Designing a minibinder against a DUF1330 domain-containing protein

The target is a DUF1330 domain-containing protein from Thermodesulfobacteriota.

Target sequence: MSVYLLAEVEKIHDEKSYNEYIEKARPIVTRYGGKYIVTSDKLSPMSPSWTAQKVVLIEFENKQRMQECFQSAEYREIVHLRTGSIESKAVLIE

Starting binder sequence: MYEIIHKRPKYILYRRGDGNLAVAYLKNGKWIERLVARNKEDLLIFVYWDSDFLSDEDYDDLVEVLKQ

Here is the predicted structure of the unmutated complex.
Amino acid sequence: MSVYLLAEVEKIHDEKSYNEYIEKARPIVTRYGGKYIVTSDKLSPMSPSWTAQKVVLIEFENKQRMQECFQSAEYREIVHLRTGSIESKAVLIE
Amino acid sequence: MYEIIHKRPKYILYRRGDGNLAVAYLKNGKWIERLVARNKEDLLIFVYWDSDFLSDEDYDDLVEVLKQ
Repeated sequence: MSVYLLAEVEKIHDEKSYNEYIEKARPIVTRYGGKYIVTSDKLSPMSPSWTAQKVVLIEFENKQRMQECFQSAEYREIVHLRTGSIESKAVLIE
Repeated sequence: MYEIIHKRPKYILYRRGDGNLAVAYLKNGKWIERLVARNKEDLLIFVYWDSDFLSDEDYDDLVEVLKQ
């Protein structure tokens, strides 16, 4: 059963760092079998409480593959490019 | 009412009143709840996903605790 990471980007403070993160993260995620299902900043909120400006939805085969990706040395090396550049929320979907 | 599971000077791992596990860290004299998960397995994944709020030492310590 696939699992998903849904990330909601609320604010981007540093577009250069975030863009670098996206460029570097994509091959890492792909190496661990992850697939970018949705990446979009073309959002039309249907509820007044919606605040995200961008959504990223990534599919992994299972939790083990997702864990392997995020615990990897290559991912750990670049995670600061995301955490230092944006405000976001995330949820694991099974 | 929450239950502290593991406490260090700059982070705490605790169980919330709703039964979820949470990690908070100390920033500018204030405790900030950073991660919430239903169980240890999920929380470990979330720590790997979003760990920049911890020193390398606290990260290693938390990961070890969650793997027990």

All structures and binding outcomes here come from computation, and none has been measured in an experiment.

Q: Binder Trp49, in the first helix, lies against target Leu5, Phe70, Tyr75 and Arg82, with a backbone hydrogen bond to Arg82. What does Trp49→Lys do?

A: Predicted affinity holds level, and the starting sequence remains the working design. Lysine loses Tyr75 but keeps Leu5, Phe70 and the backbone bond. Its charge sits near Arg82, a repulsion perhaps offset by a new salt bridge from binder Asp50 to that arginine.

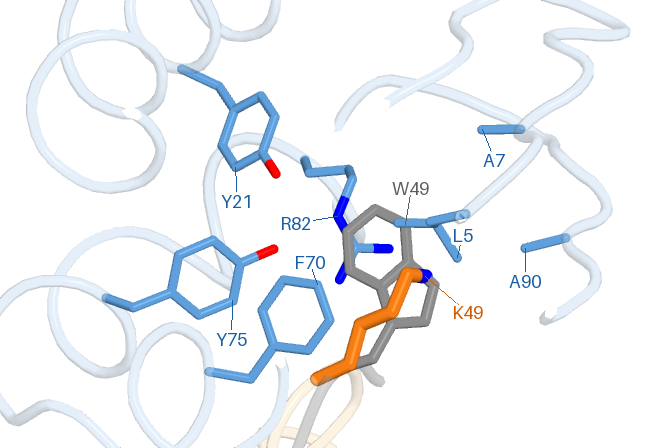
Trp49→Lys near target Leu5, Phe70, Tyr75 and Arg82, with the old side chain gray, the new one orange and target residues blue. Dashes in these pictures mark polar contacts in a single prediction; the text goes by what most predictions agree on, which may be fewer bonds.

Q: Binder Phe46, in the same helix, rests on target Leu92. How does Phe46→Tyr fare?

A: It scores about even with the working design and is not kept. Tyrosine still meets Leu92, suggesting that the ring does the work and the hydroxyl is tolerated.

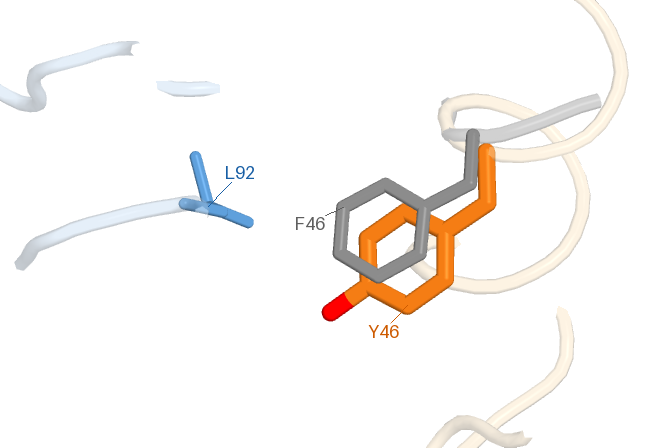
Phe46→Tyr beside target Leu92.

Q: What if Trp49→Phe puts a smaller ring against target Leu5, Phe70, Tyr75 and Arg82?

A: Little change in affinity is expected, so Trp49 stays. Phenylalanine touches Leu5, Phe70 and Arg82 but gives up Tyr75 and the backbone bond, neither of which appears essential.

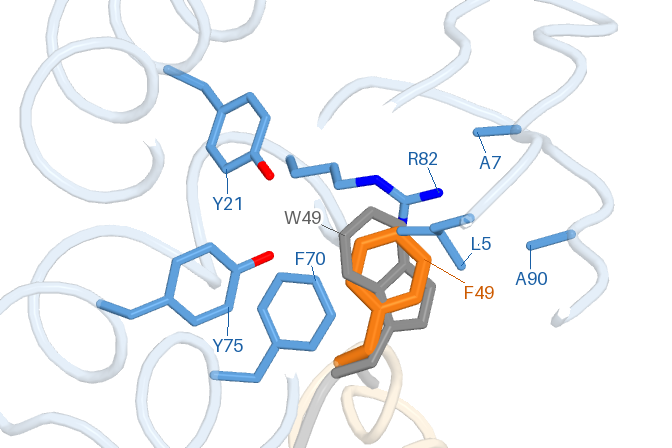
Trp49→Phe with target Leu5, Phe70, Tyr75 and Arg82.

Q: Phe46→Arg swaps the ring on target Leu92 for a charged chain. What follows?

A: Predicted affinity falls, and the mutation is dropped. Arginine finds no stable partner, while binder Ile45 loses target Met66 and Phe70. A flexible, charged side chain is probably a poor cover for leucine.

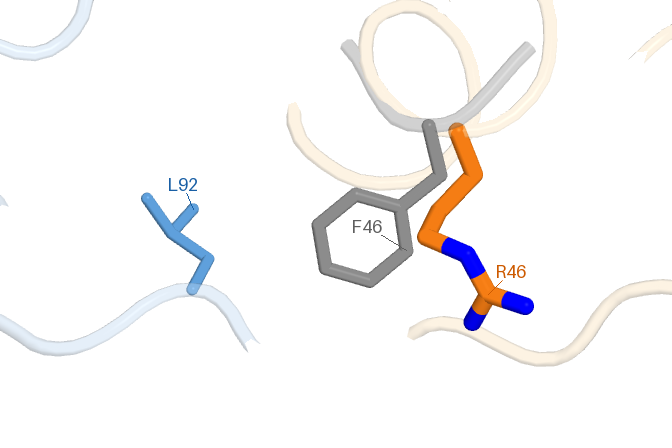
Phe46→Arg beside target Leu92.

Q: Binder Asp42 forms a salt bridge with target Lys63, touches Leu92 and lies near the like-charged Glu94. Binder Ile45 contacts target Lys63, Met66, Gln67 and Phe70, and binder Tyr48 contacts Gln67, Phe70 and Gln71. What comes of Asp42→Glu + Ile45→Val + Tyr48→Leu?

A: This mutant is predicted to weaken binding and is set aside. Glutamate loses the salt bridge and Leu92 yet stays near Glu94. Valine reaches only Met66 and Gln67, whereas leucine keeps the tyrosine's partners. Lost charge pairing and thinner packing are plausible causes, but their effects cannot be separated.

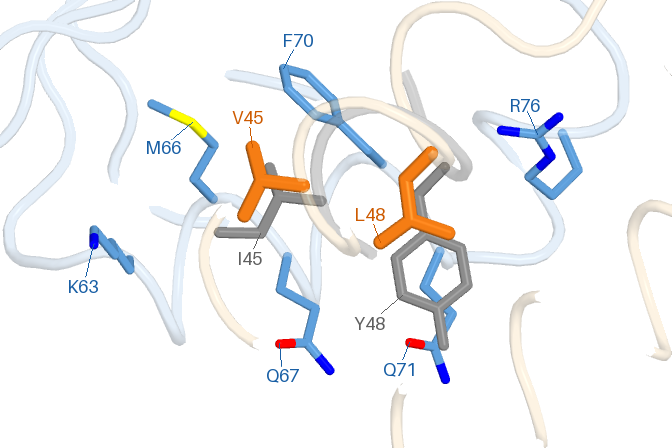
Tyr48→Leu and Ile45→Val with target Lys63, Met66, Gln67, Phe70 and Gln71.

Q: Binder Asp52, further along the first helix, touches target His80 and Thr83 and hydrogen-bonds to the latter. Does Asp52→Glu matter?

A: The predicted effect is neutral, leaving the working design as it is. Glutamate retains only the contact with Thr83, without the hydrogen bond. That bond may be worth little, or a new one from binder Tyr48 to target Gln71 may compensate.

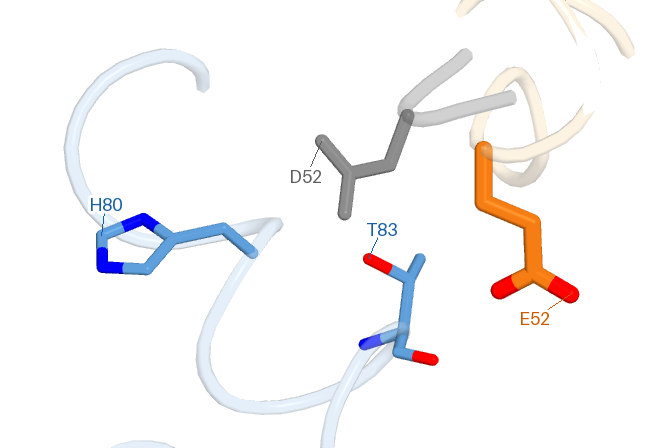
Asp52→Glu near target His80 and Thr83.

Q: Binder Glu41 grazes target Lys63, Ile45 sits against the target helix from Lys63 to Phe70, and Asp52 meets target His80 and Thr83. What about Glu41→Gln + Ile45→Val + Asp52→Trp?

A: The combination is expected to reduce affinity and is not adopted. Glutamine settles against Lys63, but valine again loses Lys63 and Phe70, and tryptophan touches only Thr83. The shorter side chain at 45 is a suspect, though it is not tested alone.

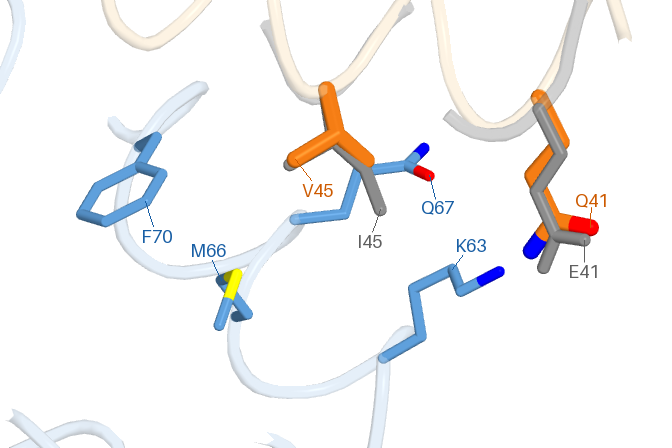
Ile45→Val and Glu41→Gln with target Lys63, Met66, Gln67 and Phe70.

Q: Binder Arg34, on a strand, has no lasting target contact, while Asp42 pairs with target Lys63 and Asp52 bonds to target Thr83. How does Arg34→Lys + Asp42→Trp + Asp52→Glu compare?

A: It scores far below the working design and is discarded. Tryptophan touches Lys63, Leu92 and Glu94 and hydrogen-bonds to Glu94, but cannot make the salt bridge. Since Asp52→Glu is neutral alone and Lys34 makes no steady contact, the change at 42 is the likeliest cause.

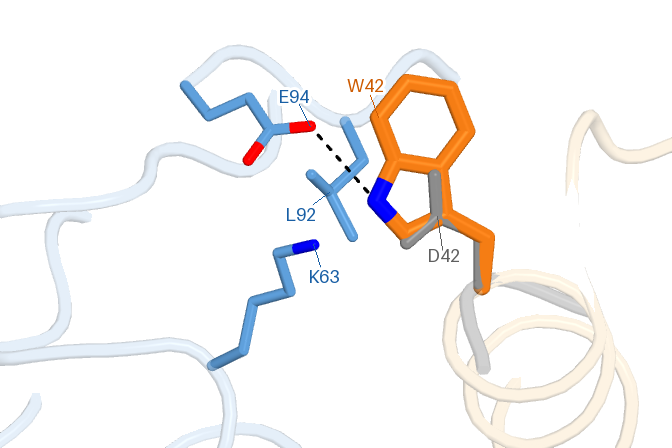
Asp42→Trp with target Lys63, Leu92 and Glu94.

Q: Binder Leu44 brushes target Gln67, between Asp42 at target Lys63 and Ile45 at target Met66 and Phe70. What is the effect of Asp42→Ser + Leu44→Ile + Ile45→Leu?

A: Predicted affinity falls steeply, so none is retained. Ser42 and Ile44 have no steady partners, Leu45 misses Phe70, and binder Phe46 comes off target Leu92. This end of the helix seems to lose both charge pairing and nonpolar contact.

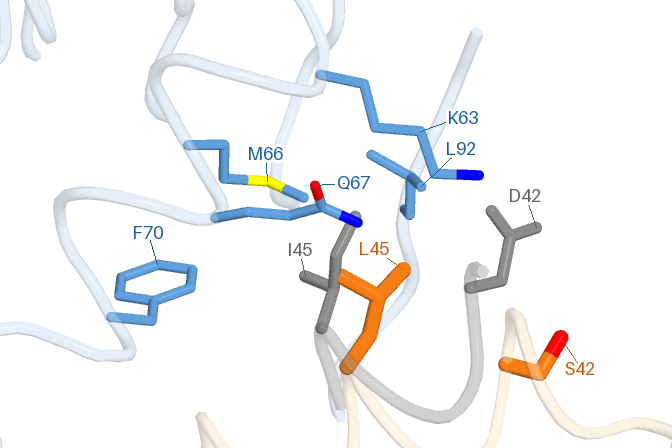
Ile45→Leu and Asp42→Ser with target Lys63, Met66, Phe70 and Leu92.

Q: Binder Trp49 covers target Leu5, Phe70, Tyr75 and Arg82, and Asp50 skims target Arg82 and Thr83. Tyr59, in the binder's second helix, leans on target Arg76. What does Trp49→Glu + Asp50→Gln + Tyr59→Gln do?

A: The predicted effect is strongly negative, and the mutant is dropped. Glu49 gains a salt bridge to Arg82 but loses Leu5 and Tyr75, and both glutamines make only glancing contact. An acid may suit this largely nonpolar patch less well than lysine's longer carbon chain, although the other mutations could contribute.

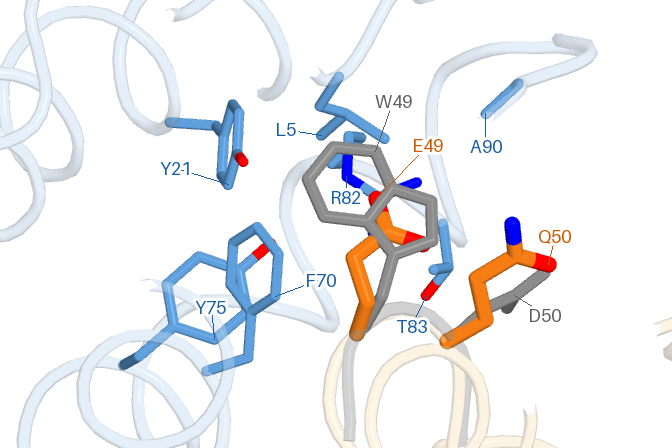
Trp49→Glu and Asp50→Gln with target Leu5, Phe70, Tyr75, Arg82 and Thr83.

Q: Binder Asp56 forms a salt bridge with target Arg76, which Tyr59 also touches, while Trp49 lies by target Phe70. What happens with Trp49→Pro + Asp56→Phe + Tyr59→Arg?

A: It is predicted to weaken binding greatly and is not kept. The binder shifts, taking Phe56 to target Val79 and His80 and Arg59 to target Thr83. Pro49 still touches Phe70, but binder Ile45 and Tyr48 leave it. Proline may strain the helix, and losing the hold on Arg76 may allow the slide.

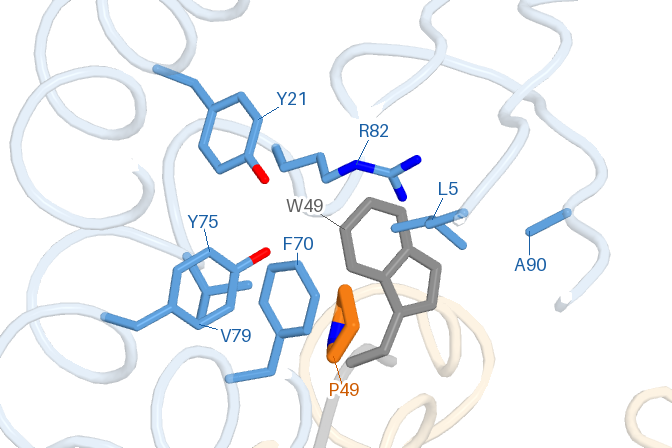
Trp49→Pro with target Leu5, Phe70, Tyr75 and Arg82.

Q: Binder Arg34 has no regular partner, Ile45 nestles by target Met66 and Phe70, and Ser51 hydrogen-bonds to target Arg76. How does Arg34→Leu + Ile45→Asp + Ser51→Tyr fare?

A: This mutant scores far below the working design, which stands. The complex cannot be modelled reliably, so there are no new contacts to interpret. Burying an acid against methionine and phenylalanine would be costly, but that explanation is a guess.

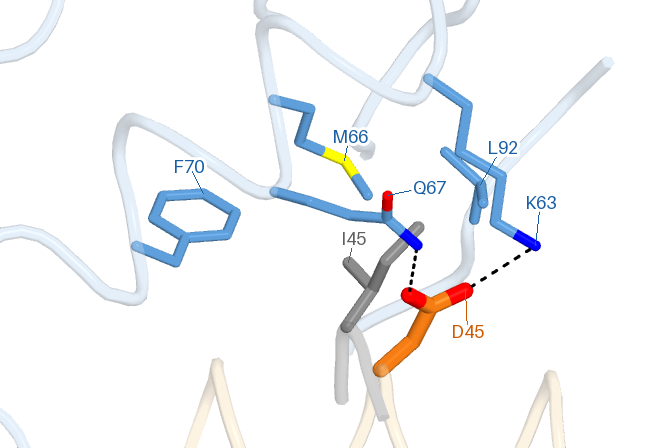
Ile45→Asp with target Lys63, Met66, Gln67 and Phe70.

Q: Asp42→Gly removes the side chain that meets target Lys63 and Leu92 and sits near Glu94. What is the result?

A: The mutation is expected to reduce affinity, so Asp42 stays. Glycine makes no lasting contact. The salt bridge, missing in every substitution here, probably outweighs the repulsion from Glu94, though glycine may also loosen the helix.

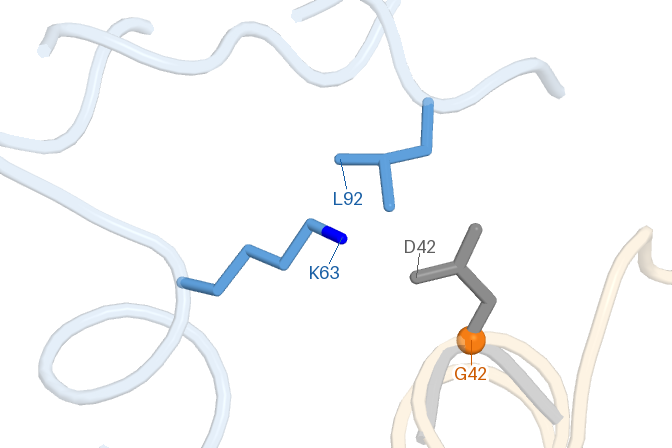
Asp42→Gly near target Lys63 and Leu92.

Q: Binder Ile45 spans target Lys63, Met66, Gln67 and Phe70, Asp50 lightly meets target Arg82 and Thr83, and Tyr59 lies on target Arg76. What about Ile45→Val + Asp50→Met + Tyr59→Phe?

A: The predicted effect is negative, and the working design is unchanged. Valine now keeps only Gln67 and Phe70, methionine makes faint contacts, and phenylalanine hardly reaches Arg76. Valine appears too short to cover this patch, but the blame may be shared.

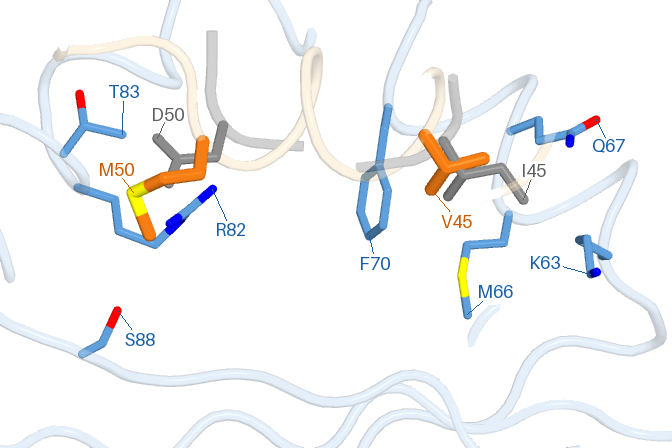
Ile45→Val and Asp50→Met with target Met66, Gln67, Phe70, Arg82 and Thr83.

Q: Binder Tyr2 and Arg38, in loops, and Phe53, in the first helix, have no steady target contacts. What does Tyr2→Asn + Arg38→Ala + Phe53→Arg do?

A: Predicted affinity rises, and this mutant becomes the working design. Arg53 reaches target Thr83, while Asn2 and Ala38 remain without partners. Binder Asp50 gains a salt bridge to target Arg82, Tyr48 a hydrogen bond to Gln71, and Asp52 a contact with Val79; Trp49 loses Leu5, and Ser51 its bond to Arg76. The helix may sit more favorably, but no single mutation can be credited.

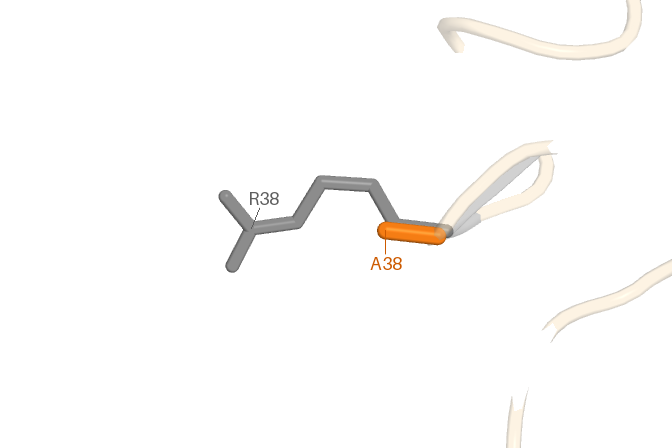
Arg38→Ala, with no target residue near enough to be drawn.

Q: Binder Asp52 now touches target Val79, His80 and Thr83, still hydrogen-bonding to Thr83. What follows from Asp52→Ala?

A: It is predicted to strengthen binding and joins the working design. Alanine keeps Val79 and His80 and lets go of Thr83. A methyl group probably suits this spot better than an acid that must shed water to fit, consistent with glutamate bringing no gain earlier.

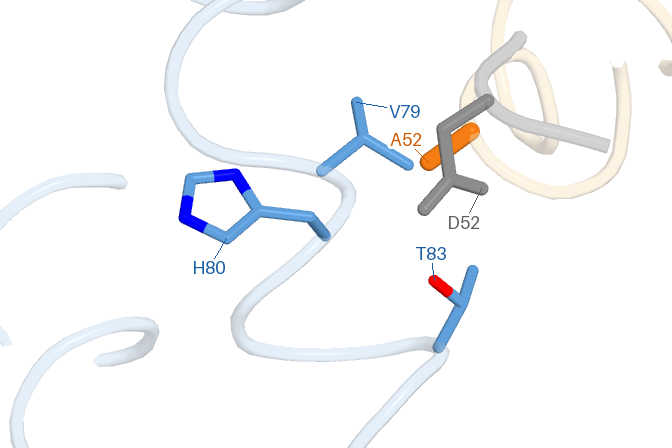
Asp52→Ala with target Val79, His80 and Thr83.

Q: Binder Phe46 still rests on target Leu92. How does Phe46→Leu compare?

A: Predicted affinity falls, so Phe46 is retained. Leucine makes no steady contact with the target. Given the tyrosine and arginine results, this position seems to need the reach and flat face of an aromatic ring.

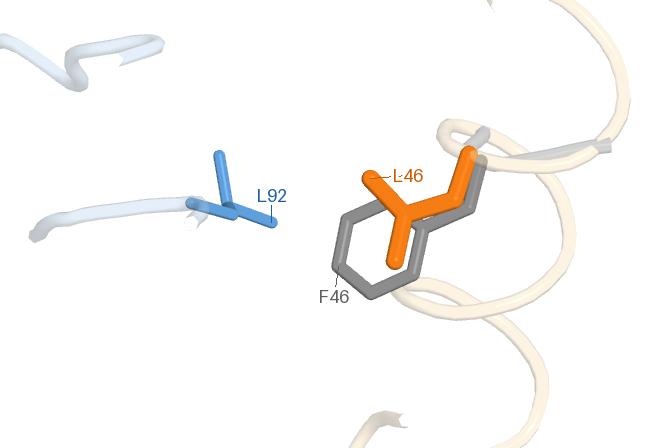
Phe46→Leu beside target Leu92.

The best design overall carries Tyr2→Asn + Arg38→Ala + Asp52→Ala + Phe53→Arg. It scores far above the starting binder, and its interface is modelled with confidence.

Final binder sequence: MNEIIHKRPKYILYRRGDGNLAVAYLKNGKWIERLVAANKEDLLIFVYWDSARLSDEDYDDLVEVLKQ

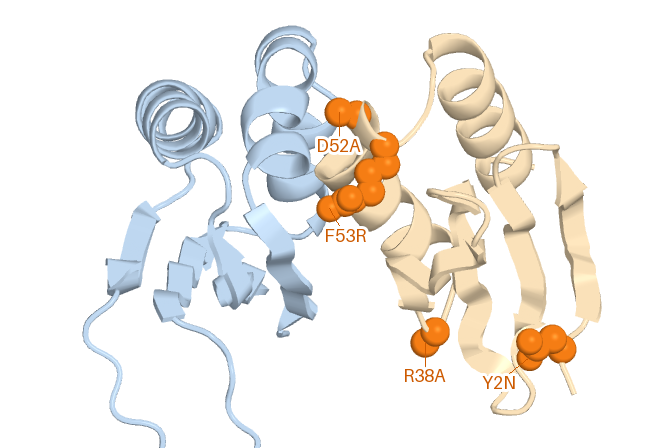
The final complex, with the target pale blue, the binder pale orange and the side chains that differ from the start as orange spheres.

Against this target, the predictions favor a binder helix with a nonpolar center and well-placed charges around it. Binder Ile45, Tyr48 and Trp49 gather around target Phe70, and an aromatic ring at binder 46 covers target Leu92. Position 49 also accepts phenylalanine or lysine. Binder Asp42, Asp50 and Asp56 pair with target Lys63, Arg82 and Arg76, respectively, with binder Tyr59 also against Arg76; of these, only Asp42 is tested alone. A small alanine at binder 52 is favored beside target Val79 and His80, and binder Arg53 adds a contact with target Thr83, though its own contribution is unknown.

The predictions argue against replacing Asp42 or putting arginine or leucine at 46. On evidence from combined mutations only, they also discourage valine, leucine or aspartate at 45, glutamate or proline at 49, and giving up the second helix's contacts with target Arg76.